The target is a DUF5678 domain-containing protein from an Omnitrophica bacterium. Its binding site combines strand, helix and loop residues, with a hydrophobic patch and several basic side chains. The binder is an antibody Fv whose heavy chain (HC) and light chain (LC) are each numbered sequentially. All structures and binding outcomes described here come from computation, not measurement.

The target sequence is MSKFFNPLADVGQLIEPFPGQWVTLSSDKKKVVGHSKRMQTALNQAYNKGVENPFLIKSPDGNIAAFIY

The starting design is VH: QVQLPESGPRLVKPSETLSLTCSVSGESISSGDYYWTWIRQHPGKGLEWIGNIKSSGSANYSPSLKTRLTISIDTSKNQFYLRLNSATAADTAVYYCARELDRYYYSLSSDDGEAVWGQGTTVTVSS VL: DIVMTQSPLSLPVTPGEPASISCRSSQSLVDSDDNPYLDWYLQKPGQSPQLLIYLYSVRASGVPDRFSGSGSGTYFTLKISRVEAEDVGVYYCMQTTKYPYTFGQGTKVEIK

Structure prediction before any mutation:
């Protein structure tokens, strides 16, 4: 069975556990591959997992409001 | 589905070496950025972390066991190993191997990055 | 070593009622990236431990939403909003902030 990814809602849910942090996502935006208060640290975590082009997002303290498509 | 059966002798004599194998199935031990971990559970007591290892061979050991302890990995066999020298009755426990939680990874739709434990194997150290 | 102290050590429960388990660390679990690395495990009778909560509050895959985690610094709580018979077993907290990783002594939850 295929599963449909809803980028607006699903990215919000992915970053929700990491308020106030930089979050790096896999290239398909389905997985968190890094998170840190330090932007370069979150990027390095993604690179160490072999994700060359991560999406970088700052998670707000209120979470979902950062993702207005 | 990732599985981590433990194997090795159930009975070890005092002063001998306790040796266990963890056979990883359902994924390559060298894929991803996981630590592969040994934990034990003493009779009537709780859980004790023993140590871990990455596919690179880099290992971390509990300080209380470090002088007797070796953890090693063979990526070609998809296995990692526990060796604990000079066994005593205090080493009697259920031994678990595990894929350690990747604290930097999170997914909505899978257990990738989450801890996975083997079923455990009982080792008794007795004369 | 960071000492993890659970309370209570034994928790008889009635199905349908809430339950709460606390875990206290001898040092702050907040890492340099400001995340407290505290996990909760359930070991059901005859089984290996299974992950319930990690990063003190994030439910593991497949864990029902009746389980929730909270806390900060040195004090953490696992709550079960409505206990079910399948929730019996020993609950452990575990810190992964500093080596050696350490567990609480366990809380045995059983039907009274």
């Amino acid at each position: 069975m295929s599963k449909f990814f809803n980028p607006l809602a699903d990215v919000g849910q992915l970053i929700e556990p990491f308020p106030g942090q930089w979050v790096t996502l896999s290239s398909d935006k389905k997985k968190v591959v890094g998170h840190s208060k330090r932007m370069q640290t979150a990027l390095n975590q993604a690179y160490n997992k072999g994700v060359e082009n991560p999406f970088l997002i700052k998670s707000p303290d209120g979470n979902i409001a950062a993702f207005i498509y | 589905q990732v599985q981590l059966p433990e194997s090795g002798p159930r009975l070890v004599k005092p002063s001998e070496t306790l040796s266990l194998t963890c056979s990883v199935s359902g994924e390559s031990i060298s894929s991803g950025d996981y630590y592969w971990t040994w934990i034990r559970q003493h009779p009537g007591k709780g859980l004790e972390w023993i140590g871990n290892i990455k596919s690179s061979g880099s290992a971390n050991y509990s300080p209380s066991l470090k002088t007797r302890l070796t953890i090693s990995i063979d990526t070609s066999k998809n296995q990692f190993y526990l060796r604990l020298n000079s066994a005593t009755a205090a080493d009697t426990a259920v031994y678990y191997c595990a894929r350690e939680l990747d604290r930097y990874y999170y997914s909505l739709s899978s257990d990738d990055g989450e801890a996975v434990w083997g079923q455990g194997t009982t080792v008794t150290v007795s004369s | 070593d960071i000492v993890m102290t659970q309370s209570p050590l034994s928790l008889p429960v009635t199905p349908g009622e809430p339950a709460s388990i606390s875990c206290r660390s001898s040092q702050s679990l907040v890492d340099s990236d400001d995340n407290p690395y505290l996990d909760w495990y359930l070991q059901k009778p005859g089984q290996s431990p299974q992950l319930l909560i990690y990063l003190y509050s994030v439910r593991a895959s497949g864990v029902p939403d009746r389980f929730s985690g909270s806390g900060s610094g040195t004090y953490f709580t696992l709550k079960i909003s409505r206990v079910e018979a399948e929730d019996v077993g020993v609950y452990y907290c575990m810190q992964t902030t500093k080596y050696p990783y350490t567990f609480g002594q366990g809380t045995k939850v059983e039907i009274k």

Initially, CDR-H3 supplies most of the interface. HC Tyr104 and Tyr106 pair backbone to backbone with target Gly34 and Val32. HC Tyr106 also lies against target Leu14, Pro17 and Phe18, while HC Asp102 forms a salt bridge with target Lys49. The LC adds contacts from CDR-L1 and CDR-L2.

The first step, HC D111R, is expected to leave binding about unchanged. Neither side chain touches the target consistently, which may be why reversing this CDR-H3 charge matters little. The starting sequence remains the working design.

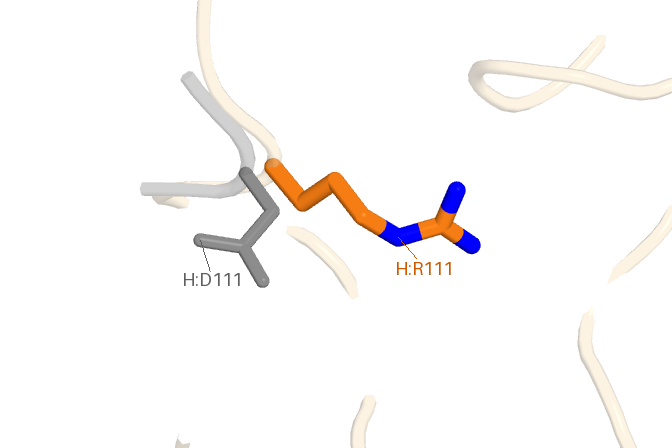
HC D111R, with the old side chain in gray and the new in orange; target residues, blue in these close-ups, are too distant to appear. Here and below, any dashes link polar atoms that lie close in one sampled model; some don't hold up in repeat predictions, and the text doesn't count them.

The variant combining HC E100I and LC S57K is predicted to lose affinity. Neither original residue, in CDR-H3 and CDR-L2 respectively, has a steady target contact, so lost contacts do not explain the result. The variant cannot be placed reliably on the target and is discarded.

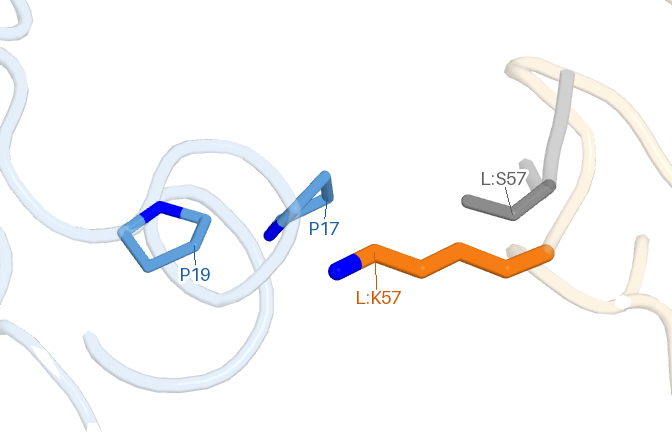
LC S57K with target Pro17 and Pro19.

Following HC L101E and Y104R, the target is modelled as bound less well, in an uncertain orientation. HC Leu101 has no regular contact, but HC Tyr104 rests against target Gln45 besides pairing with Gly34. An arginine there might be repelled by nearby target Lys49, although the two effects cannot be separated. Neither replacement is kept.

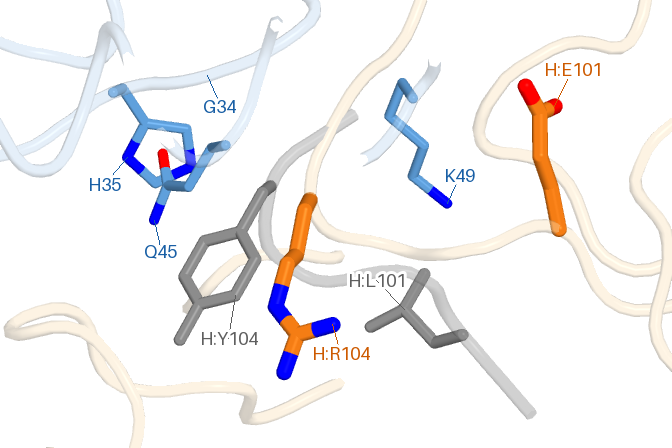
HC Y104R and L101E with target Gly34, His35, Gln45 and Lys49.

For this binder, LC Y56I helps predicted binding. This CDR-L2 position has no persistent target contact before or after, so the benefit may be indirect, perhaps through the shape of neighbouring loops. LC Ile56 enters the working design.

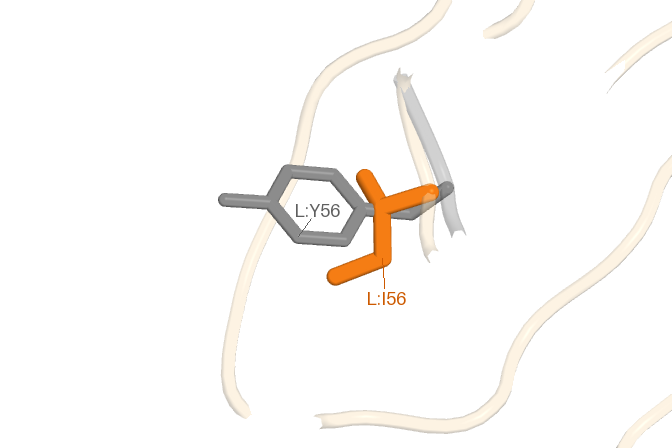
LC Y56I, with no target residue near enough to be drawn.

The expectation for HC R103W with Y104W is much weaker binding. The original residues make hydrogen bonds involving the backbone to target His35 and Gly34, and the variant has no dependable placement. Two adjacent indole rings may be too bulky for this close approach to the strand. The pair is rejected.

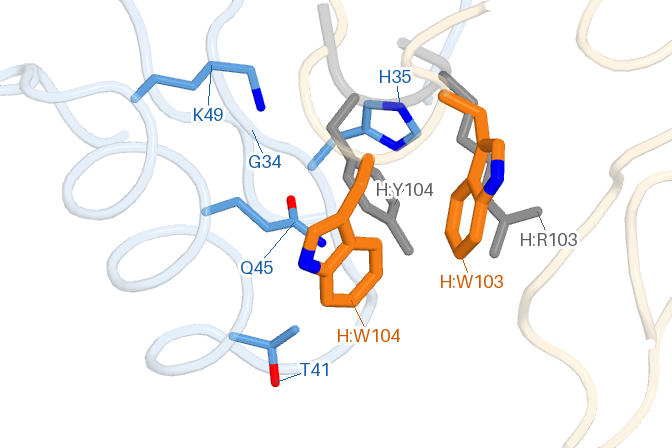
HC Y104W and R103W, laid onto the earlier design's pose, with target Gly34, His35, Thr41, Gln45 and Lys49.

The HC D102W and L108K variant is computed to lose a great deal of affinity and is also dropped. Its binding mode is unresolved, but tryptophan cannot reproduce the salt bridge from HC Asp102 to target Lys49. Lysine meanwhile puts a charge where HC Leu108 nestles against target Asp10, Gln13 and Leu14. Either change could be responsible.

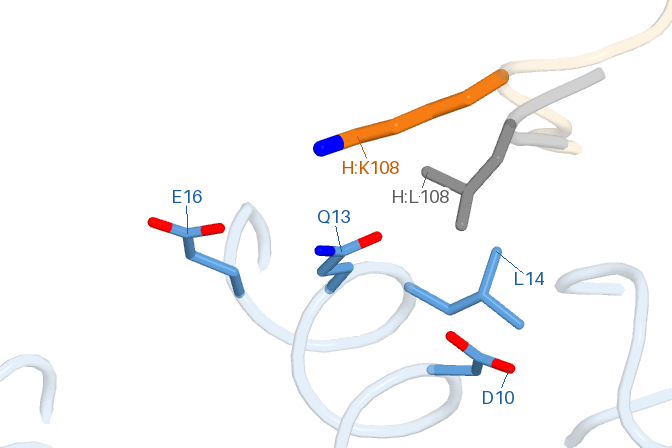
HC L108K with target Asp10, Gln13, Leu14 and Glu16.

After HC D33I and Y104F, predicted binding is far poorer than in the working design, which is retained. HC Asp33, in CDR-H1, only grazes target Asn48, and phenylalanine preserves the ring that meets target Gln45. Removing two polar groups beside a polar helix may be costly, but the modelled complex is too uncertain to confirm this.

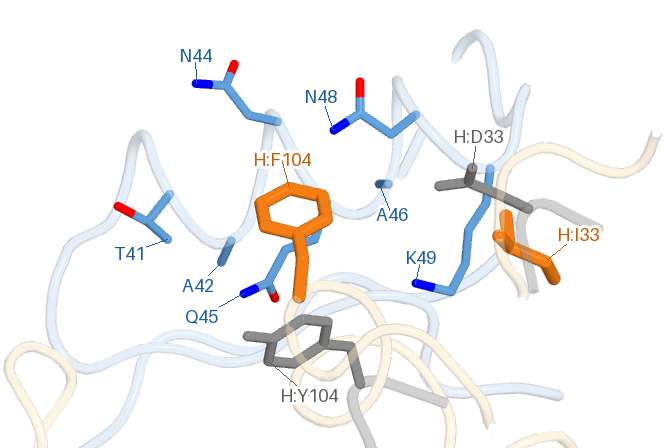
HC Y104F and D33I, laid onto the earlier design's pose, with target residues including Gln45, Asn48 and Lys49.

Together, HC Y105V and D112S help modelled binding, and both are carried forward. HC Tyr105 touches target Lys31, Val33 and Lys49, whereas the smaller valine touches only Lys49. Position 112 has no steady contact in either form. HC Asp33 gains a salt bridge with target Lys49, which may outweigh the lost packing.

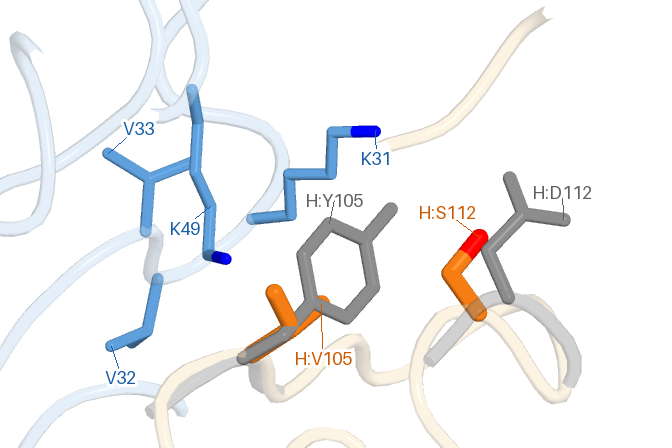
HC Y105V and D112S with target Lys31, Val32, Val33 and Lys49.

HC R103F with D111R is expected to weaken binding sharply and is not adopted. No trustworthy complex emerges. HC Arg103 bonds to target His35 through the backbone, and HC Asp111 has no regular contact, so side-chain contacts offer little explanation. Both aromatic replacements at 103 accompany large losses, though neither is tested alone.

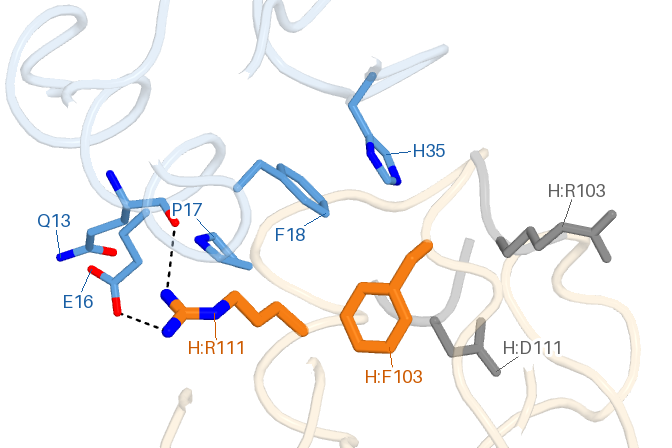
HC R103F and D111R with target Gln13, Glu16, Pro17, Phe18 and His35.

The HC V105Y variant, which restores tyrosine while keeping HC Ser112, is predicted to lose much affinity. The ring contacts target Lys31 instead of Lys49, and LC Leu55 gains contact with target Phe18. However, the salt bridge from HC Asp33 to target Lys49 disappears, as does a backbone hydrogen bond between LC Ser32 and target Arg38. This reversal isolates the value of valine, which stays; its compactness plausibly lets the acidic residue reach the lysine.

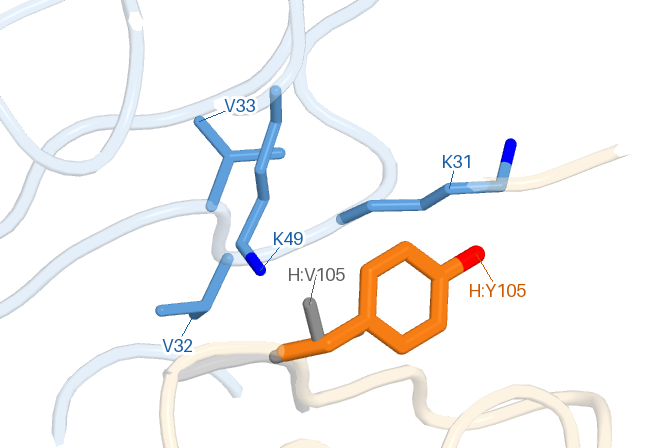
HC V105Y with target Lys31, Val32, Val33 and Lys49.

With HC L108F and LC D33N, the target is computed to be bound far less well, and without a well-defined orientation. Phenylalanine may crowd the helix at target Asp10, Gln13 and Leu14, where leucine fits. Asparagine removes a negative charge from a residue that brushes target Ser36, Lys37 and Arg38, among others. Both replacements are set aside.

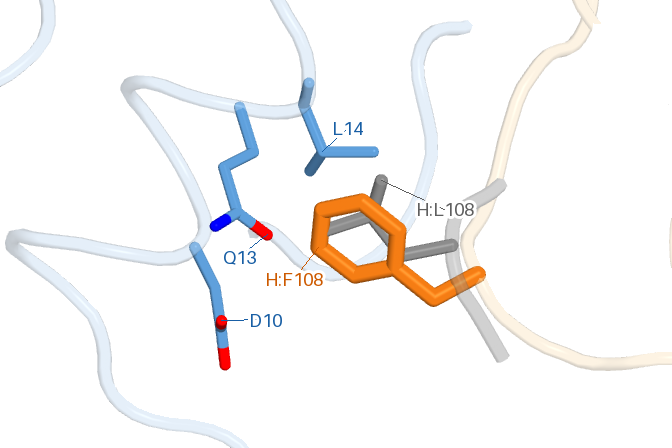
HC L108F with target Asp10, Gln13 and Leu14.

LC V58F hinders predicted binding. Both side chains sit against target Pro17, so the larger ring gains no new partner and may simply fit less comfortably. LC Val58 is retained.

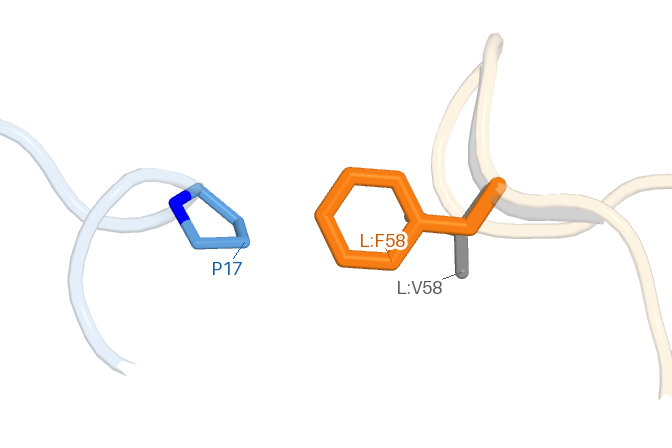
LC V58F beside target Pro17, with the old binder laid onto the new pose.

The calculations suggest that HC Y104W with LC N35L greatly weakens binding, leaving the arrangement of the complex in doubt. Leucine cannot make the hydrogen bond from LC Asn35 to the backbone of target His35, and tryptophan again adds bulk beside target Gly34 and Gln45. The working design is unchanged.

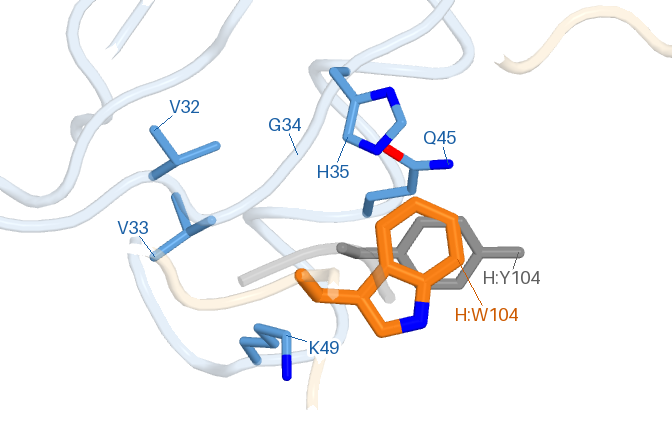
HC Y104W with target Val32, Val33, Gly34, His35, Gln45 and Lys49.

HC D111R, now made in the current working design, is expected to lower affinity and is not kept. The position still has no steady contact. LC Leu55 gains contact with target Phe18, but LC Ser32 loses its backbone hydrogen bond to target Arg38, suggesting a small shift across the interface. The contrast with the first step shows that a replacement's effect can depend on its background.

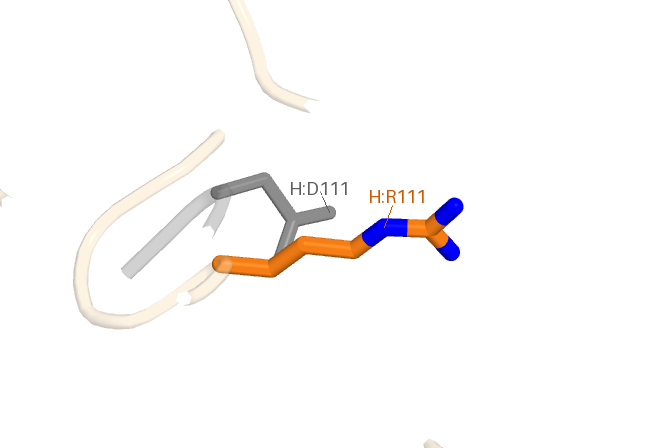
HC D111R, with no target residue close enough to be shown.

Following HC D33K and LC D34W, modelled binding is much worse, and no reliable placement is found. The first puts a positive charge in place of a salt-bridge partner of target Lys49. The second exchanges the acid lying against target Lys37 for a large neutral ring. Both plausibly spoil the match to this basic surface, and the pair is discarded.

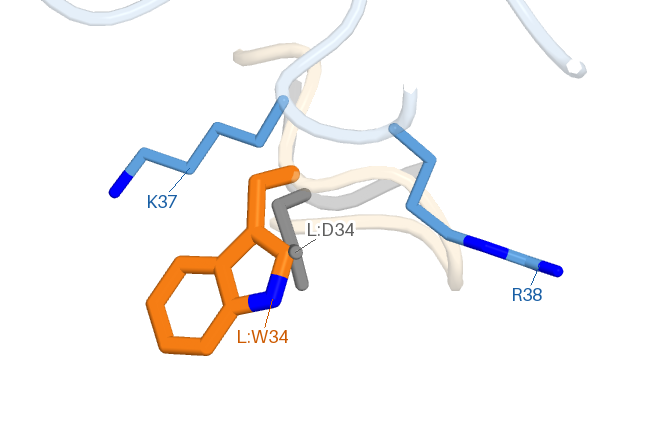
LC D34W with target Lys37 and Arg38.

HC Y104N with LC S32E improves predicted binding. Asparagine keeps the backbone pairing with target Gly34 and the packing against Gln45, and adds a hydrogen bond to Gln45. Glutamate trades the serine's backbone hydrogen bond to target Arg38 for a salt bridge, while LC Leu55 gains contact with target Phe18. Each replacement offers a plausible benefit, and both join the working design.

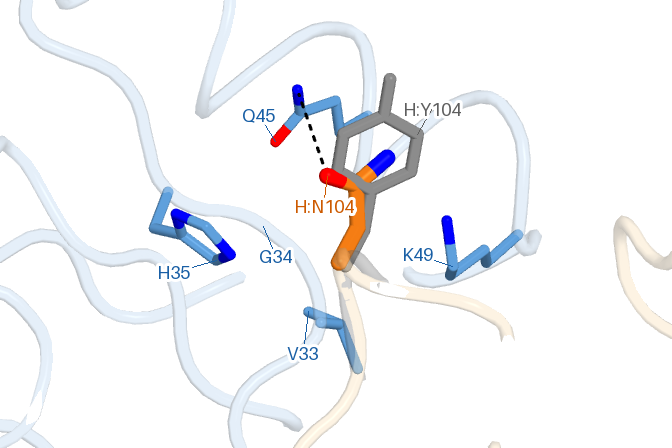
HC Y104N with target Val33, Gly34, His35, Gln45 and Lys49.

HC N104Q with D111R is expected to strengthen binding, and both are adopted. The longer amide still pairs with target Gly34 through its backbone and lies against Gln45, but its hydrogen bond moves from Gln45 to Lys49. Position 111 remains without a steady contact. Its earlier results make glutamine the likelier source of the gain, although no variant isolates it.

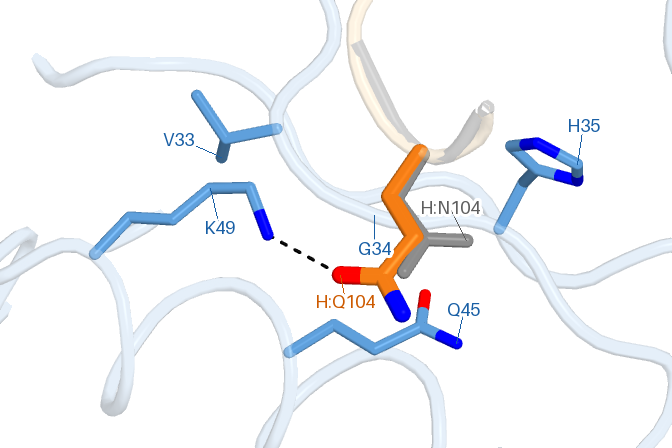
HC N104Q with target Val33, Gly34, His35, Gln45 and Lys49.

This last variant is the best overall, with a confidently modelled interface and far better predicted binding than the start. It carries HC Y104Q, Y105V, D111R and D112S, together with LC S32E and Y56I.

Its sequence is VH: QVQLPESGPRLVKPSETLSLTCSVSGESISSGDYYWTWIRQHPGKGLEWIGNIKSSGSANYSPSLKTRLTISIDTSKNQFYLRLNSATAADTAVYYCARELDRQVYSLSSRSGEAVWGQGTTVTVSS VL: DIVMTQSPLSLPVTPGEPASISCRSSQSLVDEDDNPYLDWYLQKPGQSPQLLIYLISVRASGVPDRFSGSGSGTYFTLKISRVEAEDVGVYYCMQTTKYPYTFGQGTKVEIK

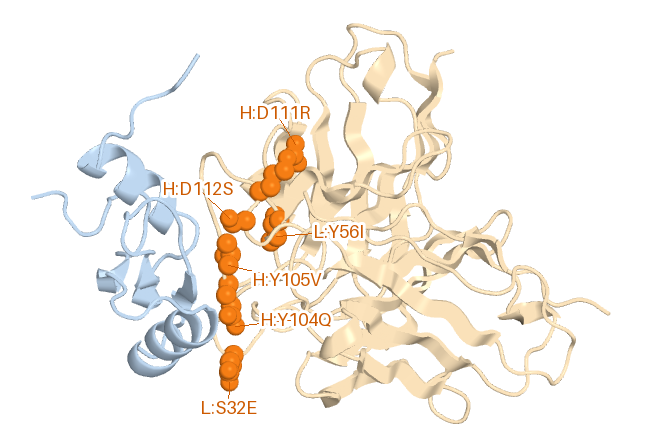
The whole final complex, with the target in pale blue, the binder in pale orange and side chains that differ from the start as orange spheres.

The predictions favor a binder whose CDR-H3 pairs with the target backbone at Val32 and Gly34 and surrounds target Lys49. That lysine is met by acids at HC 33 and 102, an amide at HC 104 and a compact valine at HC 105. The hydrophobic patch around target Leu14, Pro17 and Phe18 is covered by HC Tyr106 and Leu108 and LC Leu55 and Val58. Polar groups suit the remainder: HC Ser112 bonds to target Lys31, and LC Asp33, Asp34 and Asn35 engage target Ser36, Lys37 and Gln21. Glutamate at LC 32 may also help, although its salt bridge to target Arg38 is not evident in the final model.

The predictions disfavor large rings at HC 105 and LC 58. On the less direct evidence of paired replacements, they also argue against aromatics at HC 103, tryptophan at HC 104, lysine or phenylalanine at HC 108, and removing the acids that face the target's lysines.